Designing a minibinder against a YhcG N-terminal domain

The binder covers a largely helical surface of its target, a bacterial YhcG N-terminal domain-containing protein, where hydrophobic side chains lie among loops and charged residues.

Target sequence: MAKRTTPAENTVYNNIRTVLVTARQKVYSAVNSAMVEAYWEIGRQIMEAQENQRAEYGTGLIKYLSERLTKEFGKGFTVTNLKYMRQFYSVFPIGHTLCDQLSWSHYRLLIRIENEPRREFYLKECVECNWSVRQLERQITSFFYERLLATRQEGKESVKHQKSSHRKEADGRK

Starting binder, 75 residues: SPEEEDYAAAQLLLDALRSQREDIREDYDDPDEAREEEEEALHNFSFYLRYIKGLPYEIEETPDGDFVIRRVEPQ

Predicted complex (target, then binder):
């Protein structure tokens, strides 16, 4: 009595499911790209306003903006987040291509890295490996870049002599 | 109708947000860190829907932790 599902019906279902999943993925990417671009532009506006005035602006302008933007547009415009947006523009100024695979949360982690070669390494690795925000954070806090550089140096030492001294775990927590 | 198409677009964003929330929950061991990322995602999707797509909808989280689309009045 139960109507059996034919292979043709399953194929149609799977095709439609793929369409919907693809559309959802496109929406996710569009949201990320749009918000990142908006936050970059907000950072530019803040930076240029503060530089044009020559006077000490600091927290006065950003606090004012935080209060007004929060009232009008809701959460997401804390003083801290606006400072990150300003820093974001400073790190990636006009002419720098932003990656649409990365979210605002990814960029917030990357801009806190002051050393440019280190920051560029994590950015490129994150894009190539498609790291989540959490995975990017773990790689940064576990000093992946620095360990990679040390491995190259140990490789040279190992060719001459091996058995690198194994450091006792220094209360490493994960 | 245009209104039905607008609502369908809002529902698609809501579904994408639900999917991202599950991804966040799978990535984080610490619920507080996951919660911060979930709130960021909710803000970004809701802002995008209302202010970038210009549709008369917001996404709200209910006390039960579900997401709903709420129609917003013109400013």
């Amino acid at each position: 009595m139960a109507k059996r599902t034919t292979p043709a019906e399953n194929t149609v279902y799977n095709n439609i499911r793929t369409v919907l999943v693809t559309a959802r993925q496109k929406v996710y990417s569009a949201v990320n790209s749009a918000m990142v671009e908006a936050y970059w532009e907000i950072g530019r506006q803040i930076m240029e306003a503060q530089e044009n005035q020559r006077a000490e602006y600091g927290t006065g302008l950003i606090k004012y903006l935080s209060e007004r933007l929060t009232k009008e547009f809701g959460k997401g415009f804390t003083v801290t987040n606006l400072k990150y947006m300003r820093q974001f523009y400073s790190v990636f100024p006009i002419g720098h291509t932003l990656c649409d695979q990365l979210s605002w949360s990814h960029y917030r982690l990357l801009i806190r890295i002051e050393n440019e070669p280190r920051r560029e390494f994590y950015l490129k690795e994150c894009v190539e490996c498609n790291w989540s925000v959490r995975q990017l954070e773990r790689q940064i806090t576990s000093f992946f870049y620095e360990r990679l550089l040390a491995t190259r140096q140990e490789g040279k030492e190992s060719v001459k002599h091996q058995k690198s001294s194994h450091r006792k775990e220094a209360d490493g927590r994960k | 109708s245009p209104e039905e198409e607008d609502y369908a677009a809002a529902q698609l964003l809501l579904d994408a947000l639900r999917s991202q929330r599950e991804d966040i929950r799978e990535d984080y061991d610490d619920p507080d860190e996951a919660r911060e990322e979930e709130e960021e995602a909710l803000h970004n999707f809701s802002f995008y829907l209302r202010y970038i797509k210009g549709l008369p909808y917001e996404i709200e989280e209910t006390p039960d932790g579900d997401f709903v689309i709420r129609r917003v009045e013109p400013q």

On the target, one helical stretch runs from Arg24 to Tyr39. The site also takes in Glu72 and Phe73, the loop from Gly74 to Phe77, and a more polar region including Ser105, Arg108, Ser132 and Arg134. The binder meets this surface mainly with its first and second helices.

Every structure and effect described here comes from computer prediction, not from measurement. Each candidate is built from the reference, the best design so far, and compared with it.

1. Q: Does Tyr28Trp tend to improve or spoil binding? A: It is predicted to do neither. The binder's Tyr28, in the loop between its helices, rests against target Arg134. Tryptophan keeps that contact and also reaches target Val133 and Glu137, but binder Glu33 loses its salt bridge to Arg134. The gain and loss may offset each other, and tyrosine stays.

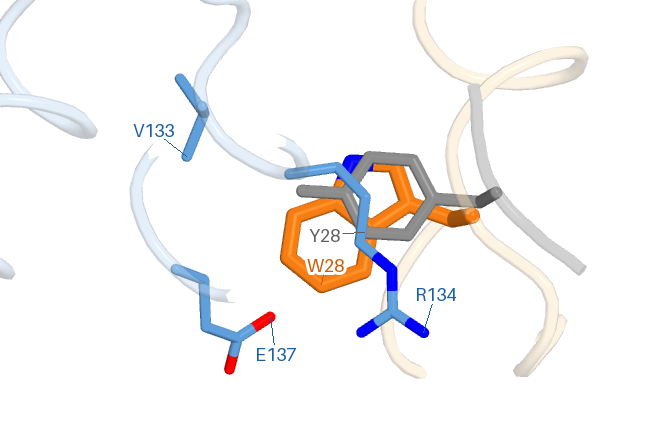
Tyr28Trp near target Val133, Arg134 and Glu137, with the old side chain gray, the new one orange and the target's residues blue. Throughout, dashed lines are the polar contacts of just the one model drawn; only those that persist from model to model count as bonds in the text.

2. Q: Would the Asp15Tyr variant outcompete the reference for the target? A: Plausibly not; the prediction has them evenly matched. Asp15, on the binder's first helix, only grazes target Arg24, whereas tyrosine lies against it. This added contact seems to bring little, and the reference is unchanged.

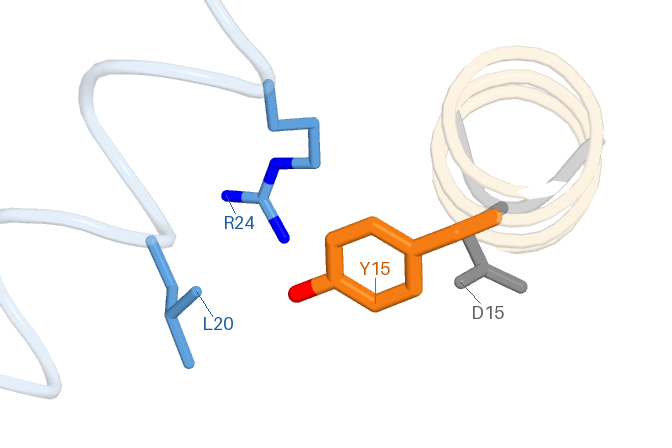
Asp15Tyr with target Leu20 and Arg24.

3. Q: Is Tyr48Leu harmful or helpful? A: Very harmful to predicted binding. Tyr48, on the binder's second helix, covers target Ala30, Val31 and Ala34, small hydrophobic residues that leave room for a broad ring. With leucine, the complex cannot be modelled with confidence, so its contacts are unknown. Hydrophobic character alone appears insufficient here, and Tyr48 is retained.

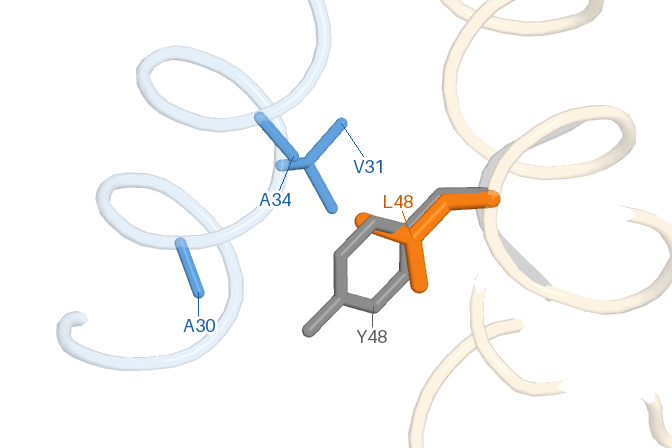
Tyr48Leu with target Ala30, Val31 and Ala34.

4. Q: Were the binder to carry Glu33Asn, how would it fare? A: Likely on par with the reference in computed binding. Glu33, on the binder's second helix, forms a salt bridge with target Arg134 but also sits near the like-charged target Glu137. Neutral asparagine makes no lasting contact, while binder Glu37 gains one with target Val133. Removing an attraction and a repulsion together may roughly cancel out. Glu33 stays.

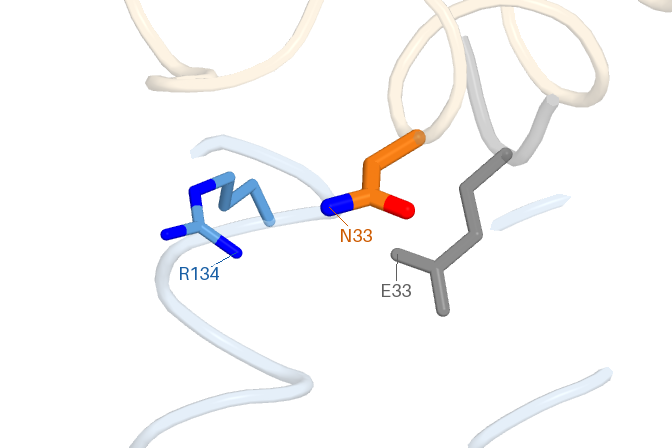
Glu33Asn with target Arg134.

5. Q: What does Ala16Met + Asp27Phe + Asn44Thr do to the interaction? A: It loosens the modelled interaction. On the binder's first helix, Met16 extends alanine's contact with target Val27 to Arg24 and Tyr28, while Phe27 stays against target Arg134 but cannot make aspartate's hydrogen bond to Ser132. On the second helix, Asn44 lies against target Met35 and hydrogen-bonds to Tyr39, whereas threonine only brushes Val31 and Met35. Binder Leu12, Phe45 and Tyr48 also lose touch with target Val27, Val31 and Ala30, respectively. No single substitution can be blamed, and none is carried forward.

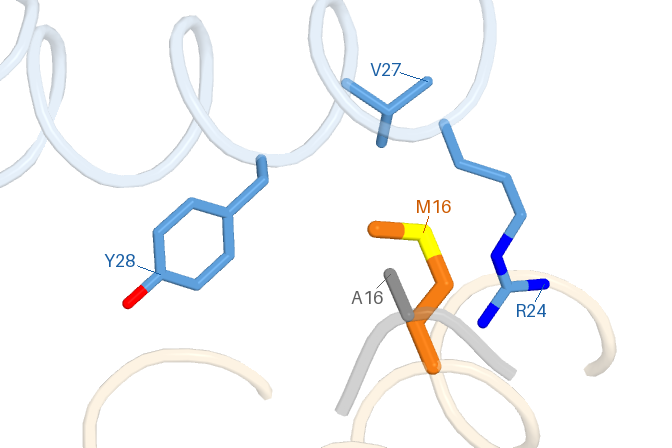
Ala16Met with target Arg24, Val27 and Tyr28.

6. Q: If Phe47Gly were adopted, would it be worth keeping? A: No, predicted binding declines with it. Phe47, on the binder's second helix, nestles among target Met35, Phe73 and Phe77, while glycine scarcely reaches Met35. Binder Tyr48 picks up target Met35, and binder Tyr51 gains contact with Phe77 and a hydrogen bond to the Phe73 backbone. These apparently cannot replace the ring, and glycine may also weaken the helix. Phe47 remains.

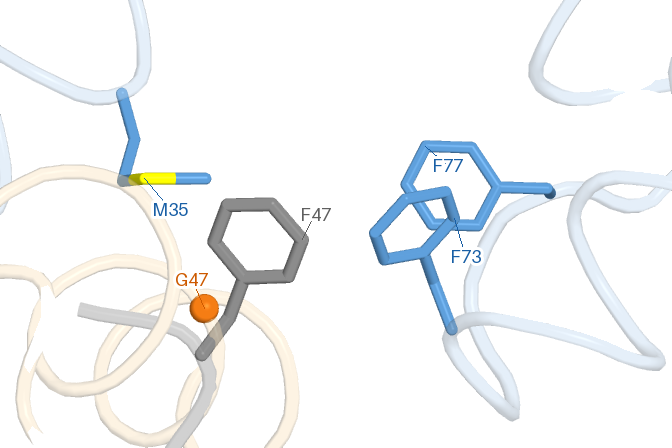
Phe47Gly with target Met35, Phe73 and Phe77.

7. Q: Does Tyr28Ile tend to improve or spoil binding? A: It tends to spoil it, as modelled. Isoleucine in the binder's loop makes only glancing contact with target Arg134, where tyrosine rests firmly. Since tryptophan is tolerated, the position probably wants a flat aromatic face to lay against the arginine. The reference keeps tyrosine.

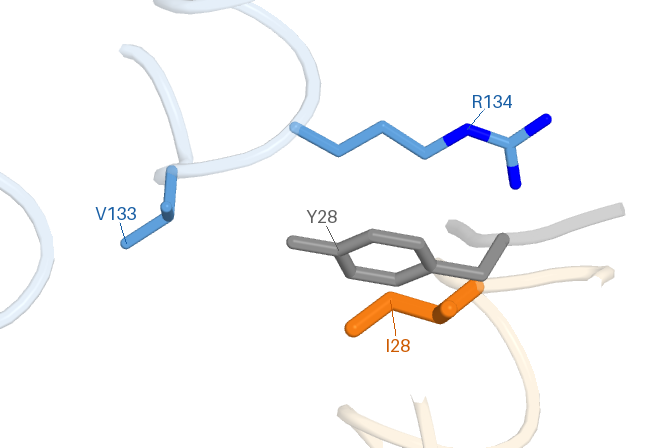
Tyr28Ile with target Val133 and Arg134.

8. Q: Would the Asn44Glu variant outcompete the reference? A: Yes, it is predicted to. On the binder's second helix, glutamate keeps asparagine's contact with target Met35 but lacks its hydrogen bond to target Tyr39, so the contacts do not explain the gain. Glutamate generally suits a helix better than asparagine, which may contribute. This candidate becomes the reference.

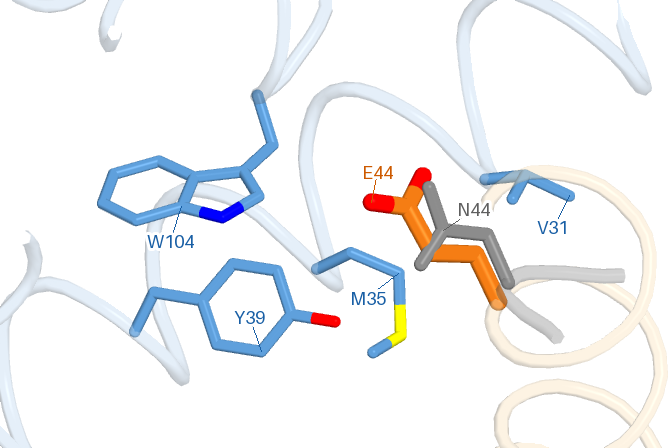
Asn44Glu with target Val31, Met35, Tyr39 and Trp104.

9. Q: Is Glu44Met harmful or helpful? A: Harmful, according to the prediction. Methionine at this binder position keeps the contact with target Met35 and adds Asn32. Elsewhere, target Arg134 gains a backbone hydrogen bond with binder Asp27 and a salt bridge with binder Asp29, while binder Glu33 comes near the like-charged target Glu137. These mixed changes give no clear cause. Methionine also suits helices, so that property alone cannot account for glutamate's advantage; its charged tip may matter. Glu44 stays.

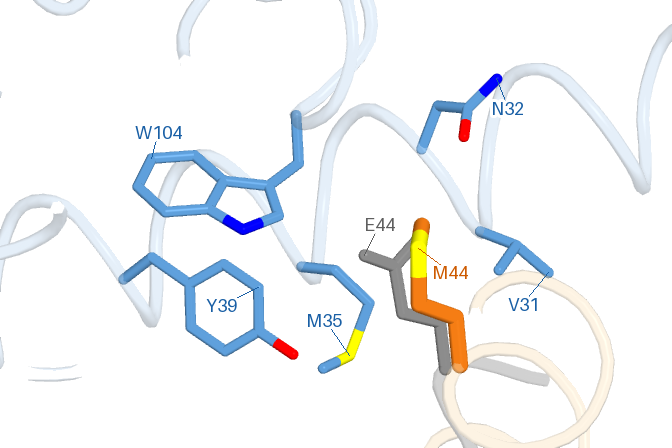
Glu44Met with target Val31, Asn32, Met35, Tyr39 and Trp104.

10. Q: Were the binder to carry Tyr48Val, how would it fare? A: Far worse than the reference in predicted binding. Valine on the binder's second helix touches target Val31 and Met35 but gives up Ala30 and Ala34. Together with the leucine result, this suggests that smaller aliphatic side chains cannot span the patch that tyrosine covers. Tyr48 is kept.

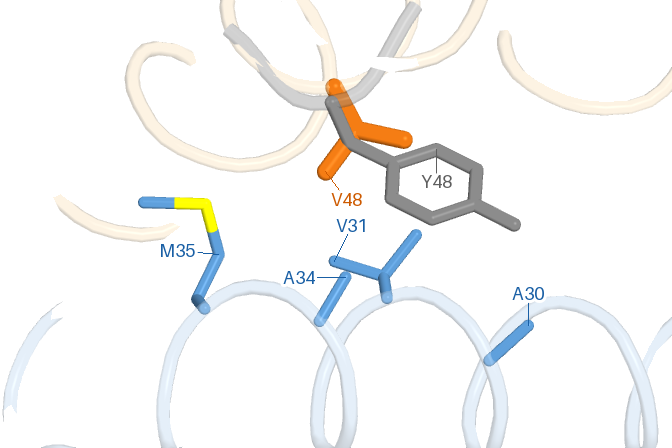
Tyr48Val with target Ala30, Val31, Ala34 and Met35.

11. Q: What does Glu26Val do to the interaction? A: Nothing notable; the computed interaction holds. Neither side chain at this position on the binder's first helix makes a persistent target contact, which probably explains the indifference. Binder Glu33 moves near target Glu137 at no evident cost. The reference stands.

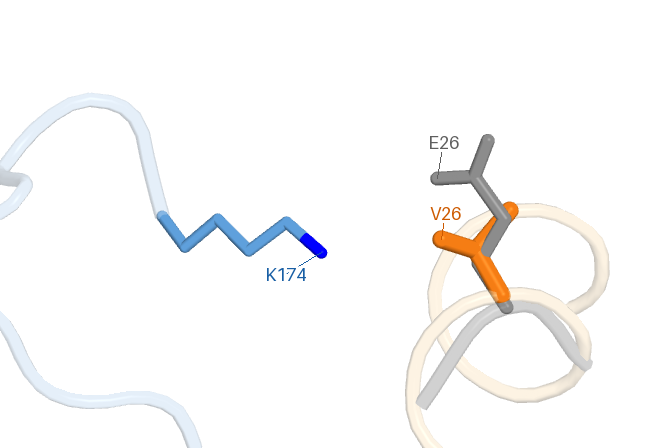
Glu26Val with target Lys174.

12. Q: If His43Phe were adopted, would it be worth keeping? A: Yes, predicted binding improves with it. His43, on the binder's second helix, lies along target Lys75, Gly76 and Phe77 and hydrogen-bonds to the Lys75 backbone. Phenylalanine gives up that bond and settles against Gly74, Gly76 and Phe77. Glycines leave the backbone exposed, so a nonpolar ring may fit closely there beside the target's own ring. New hydrogen bonds, from binder Glu40 to target Ser105 and from binder Glu44 to target Tyr39, may also help. Phe43 joins the reference.

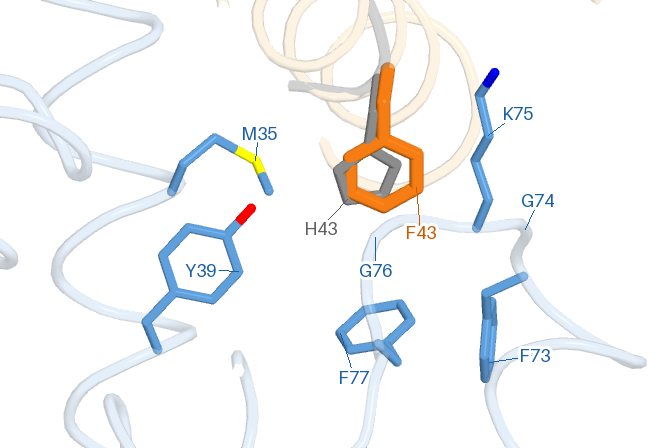
His43Phe with target Met35, Tyr39 and the stretch from Phe73 to Phe77.

13. Q: Does Gln20Met + Asp27Glu + Phe45Tyr tend to improve or spoil binding? A: It tends to improve it in the prediction. On the binder's first helix, Met20 preserves glutamine's packing and backbone hydrogen bond with target Tyr28, and Glu27 preserves aspartate's hydrogen bond to target Ser132 and contact with Arg134. On the second helix, Tyr45 keeps target Val31 but loses target Tyr28, as does binder Ser19, whose hydrogen bond to it disappears. The contacts do not account for the gain, and no substitution can be credited alone. All three enter the reference.

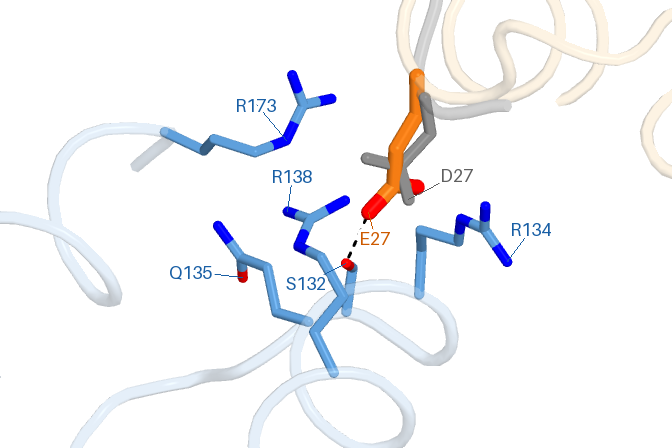
Asp27Glu with target Ser132, Arg134, Gln135, Arg138 and Arg173.

14. Q: Would the Ala16Leu variant outcompete the reference? A: No, it is expected to lose. Ala16, on the binder's first helix, sits against target Val27 and Tyr28, with a backbone hydrogen bond to the latter. Leucine touches target Arg24 and Val27 but loses that tyrosine. Binder Leu12 and Leu13 also leave target Val27, and binder Ser19 no longer rests against Arg24. The extra bulk probably props the helices apart, which would also fit the earlier candidate containing Met16. Alanine stays.

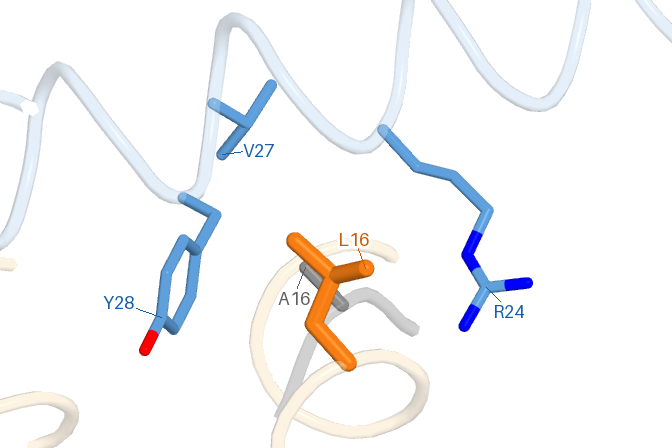
Ala16Leu with target Arg24, Val27 and Tyr28.

15. Q: Is Tyr28Trp harmful or helpful in the current reference? A: Neither, apparently; computed binding is about the same. Tryptophan in the binder's loop again keeps target Arg134 and adds Val133. The larger ring seems to offer no advantage in either background, and tyrosine remains.

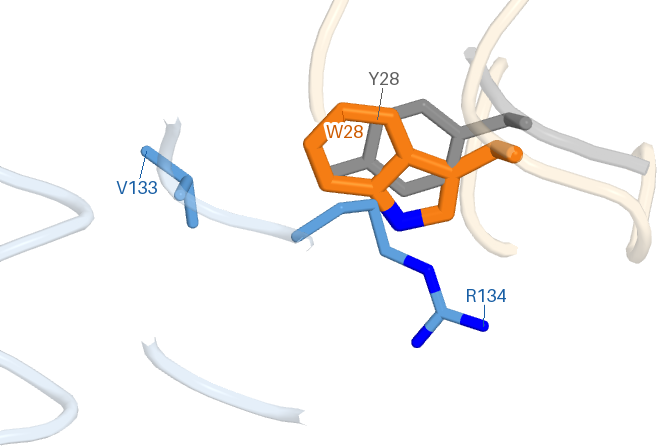
Tyr28Trp with target Val133 and Arg134.

The best design overall is candidate 13, which carries Gln20Met + Asp27Glu + His43Phe + Asn44Glu + Phe45Tyr. It is predicted to bind far better than the starting design, with a confidently modelled interface.

Final binder: SPEEEDYAAAQLLLDALRSMREDIREEYDDPDEAREEEEEALFEYSFYLRYIKGLPYEIEETPDGDFVIRRVEPQ

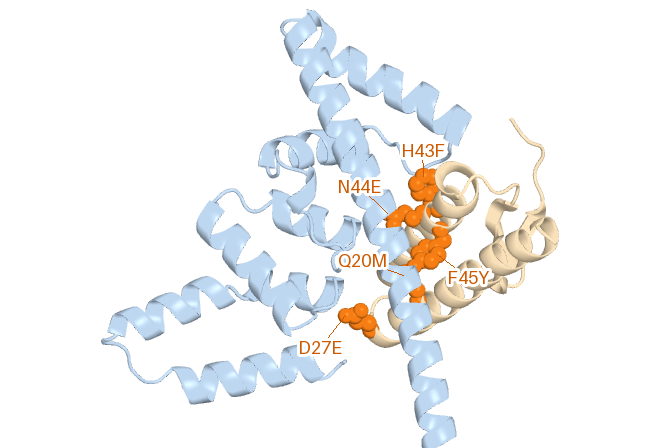
The whole final complex, with the target pale blue, the binder pale orange and the side chains that differ from the start as orange spheres.

For this target, the predictions favor aromatic rings along the binder's second helix: Tyr48 over target Ala30, Val31 and Ala34, Phe47 among target Met35, Phe73 and Phe77, and Phe43 against the target's glycine-containing loop. Binder position 44, beside target Met35 and Tyr39, does best with glutamate among the residues tried.

They also favor a small side chain at binder position 16, letting Leu12 and Leu13 reach target Val27, and tyrosine or tryptophan at binder position 28 against target Arg134. Binder Met20, Glu27 and Tyr45 are supported only as a set. Binder Glu37 and Glu40 supply polar contacts to target Ser105, and Glu40 to Arg108, though neither is tested. The substitutions tried at binder positions 15, 26 and 33 make little difference.

The predictions disfavor shrinking binder Tyr48 above all, along with stripping the ring from position 47 or 28, placing methionine at 44 and adding bulk at 16.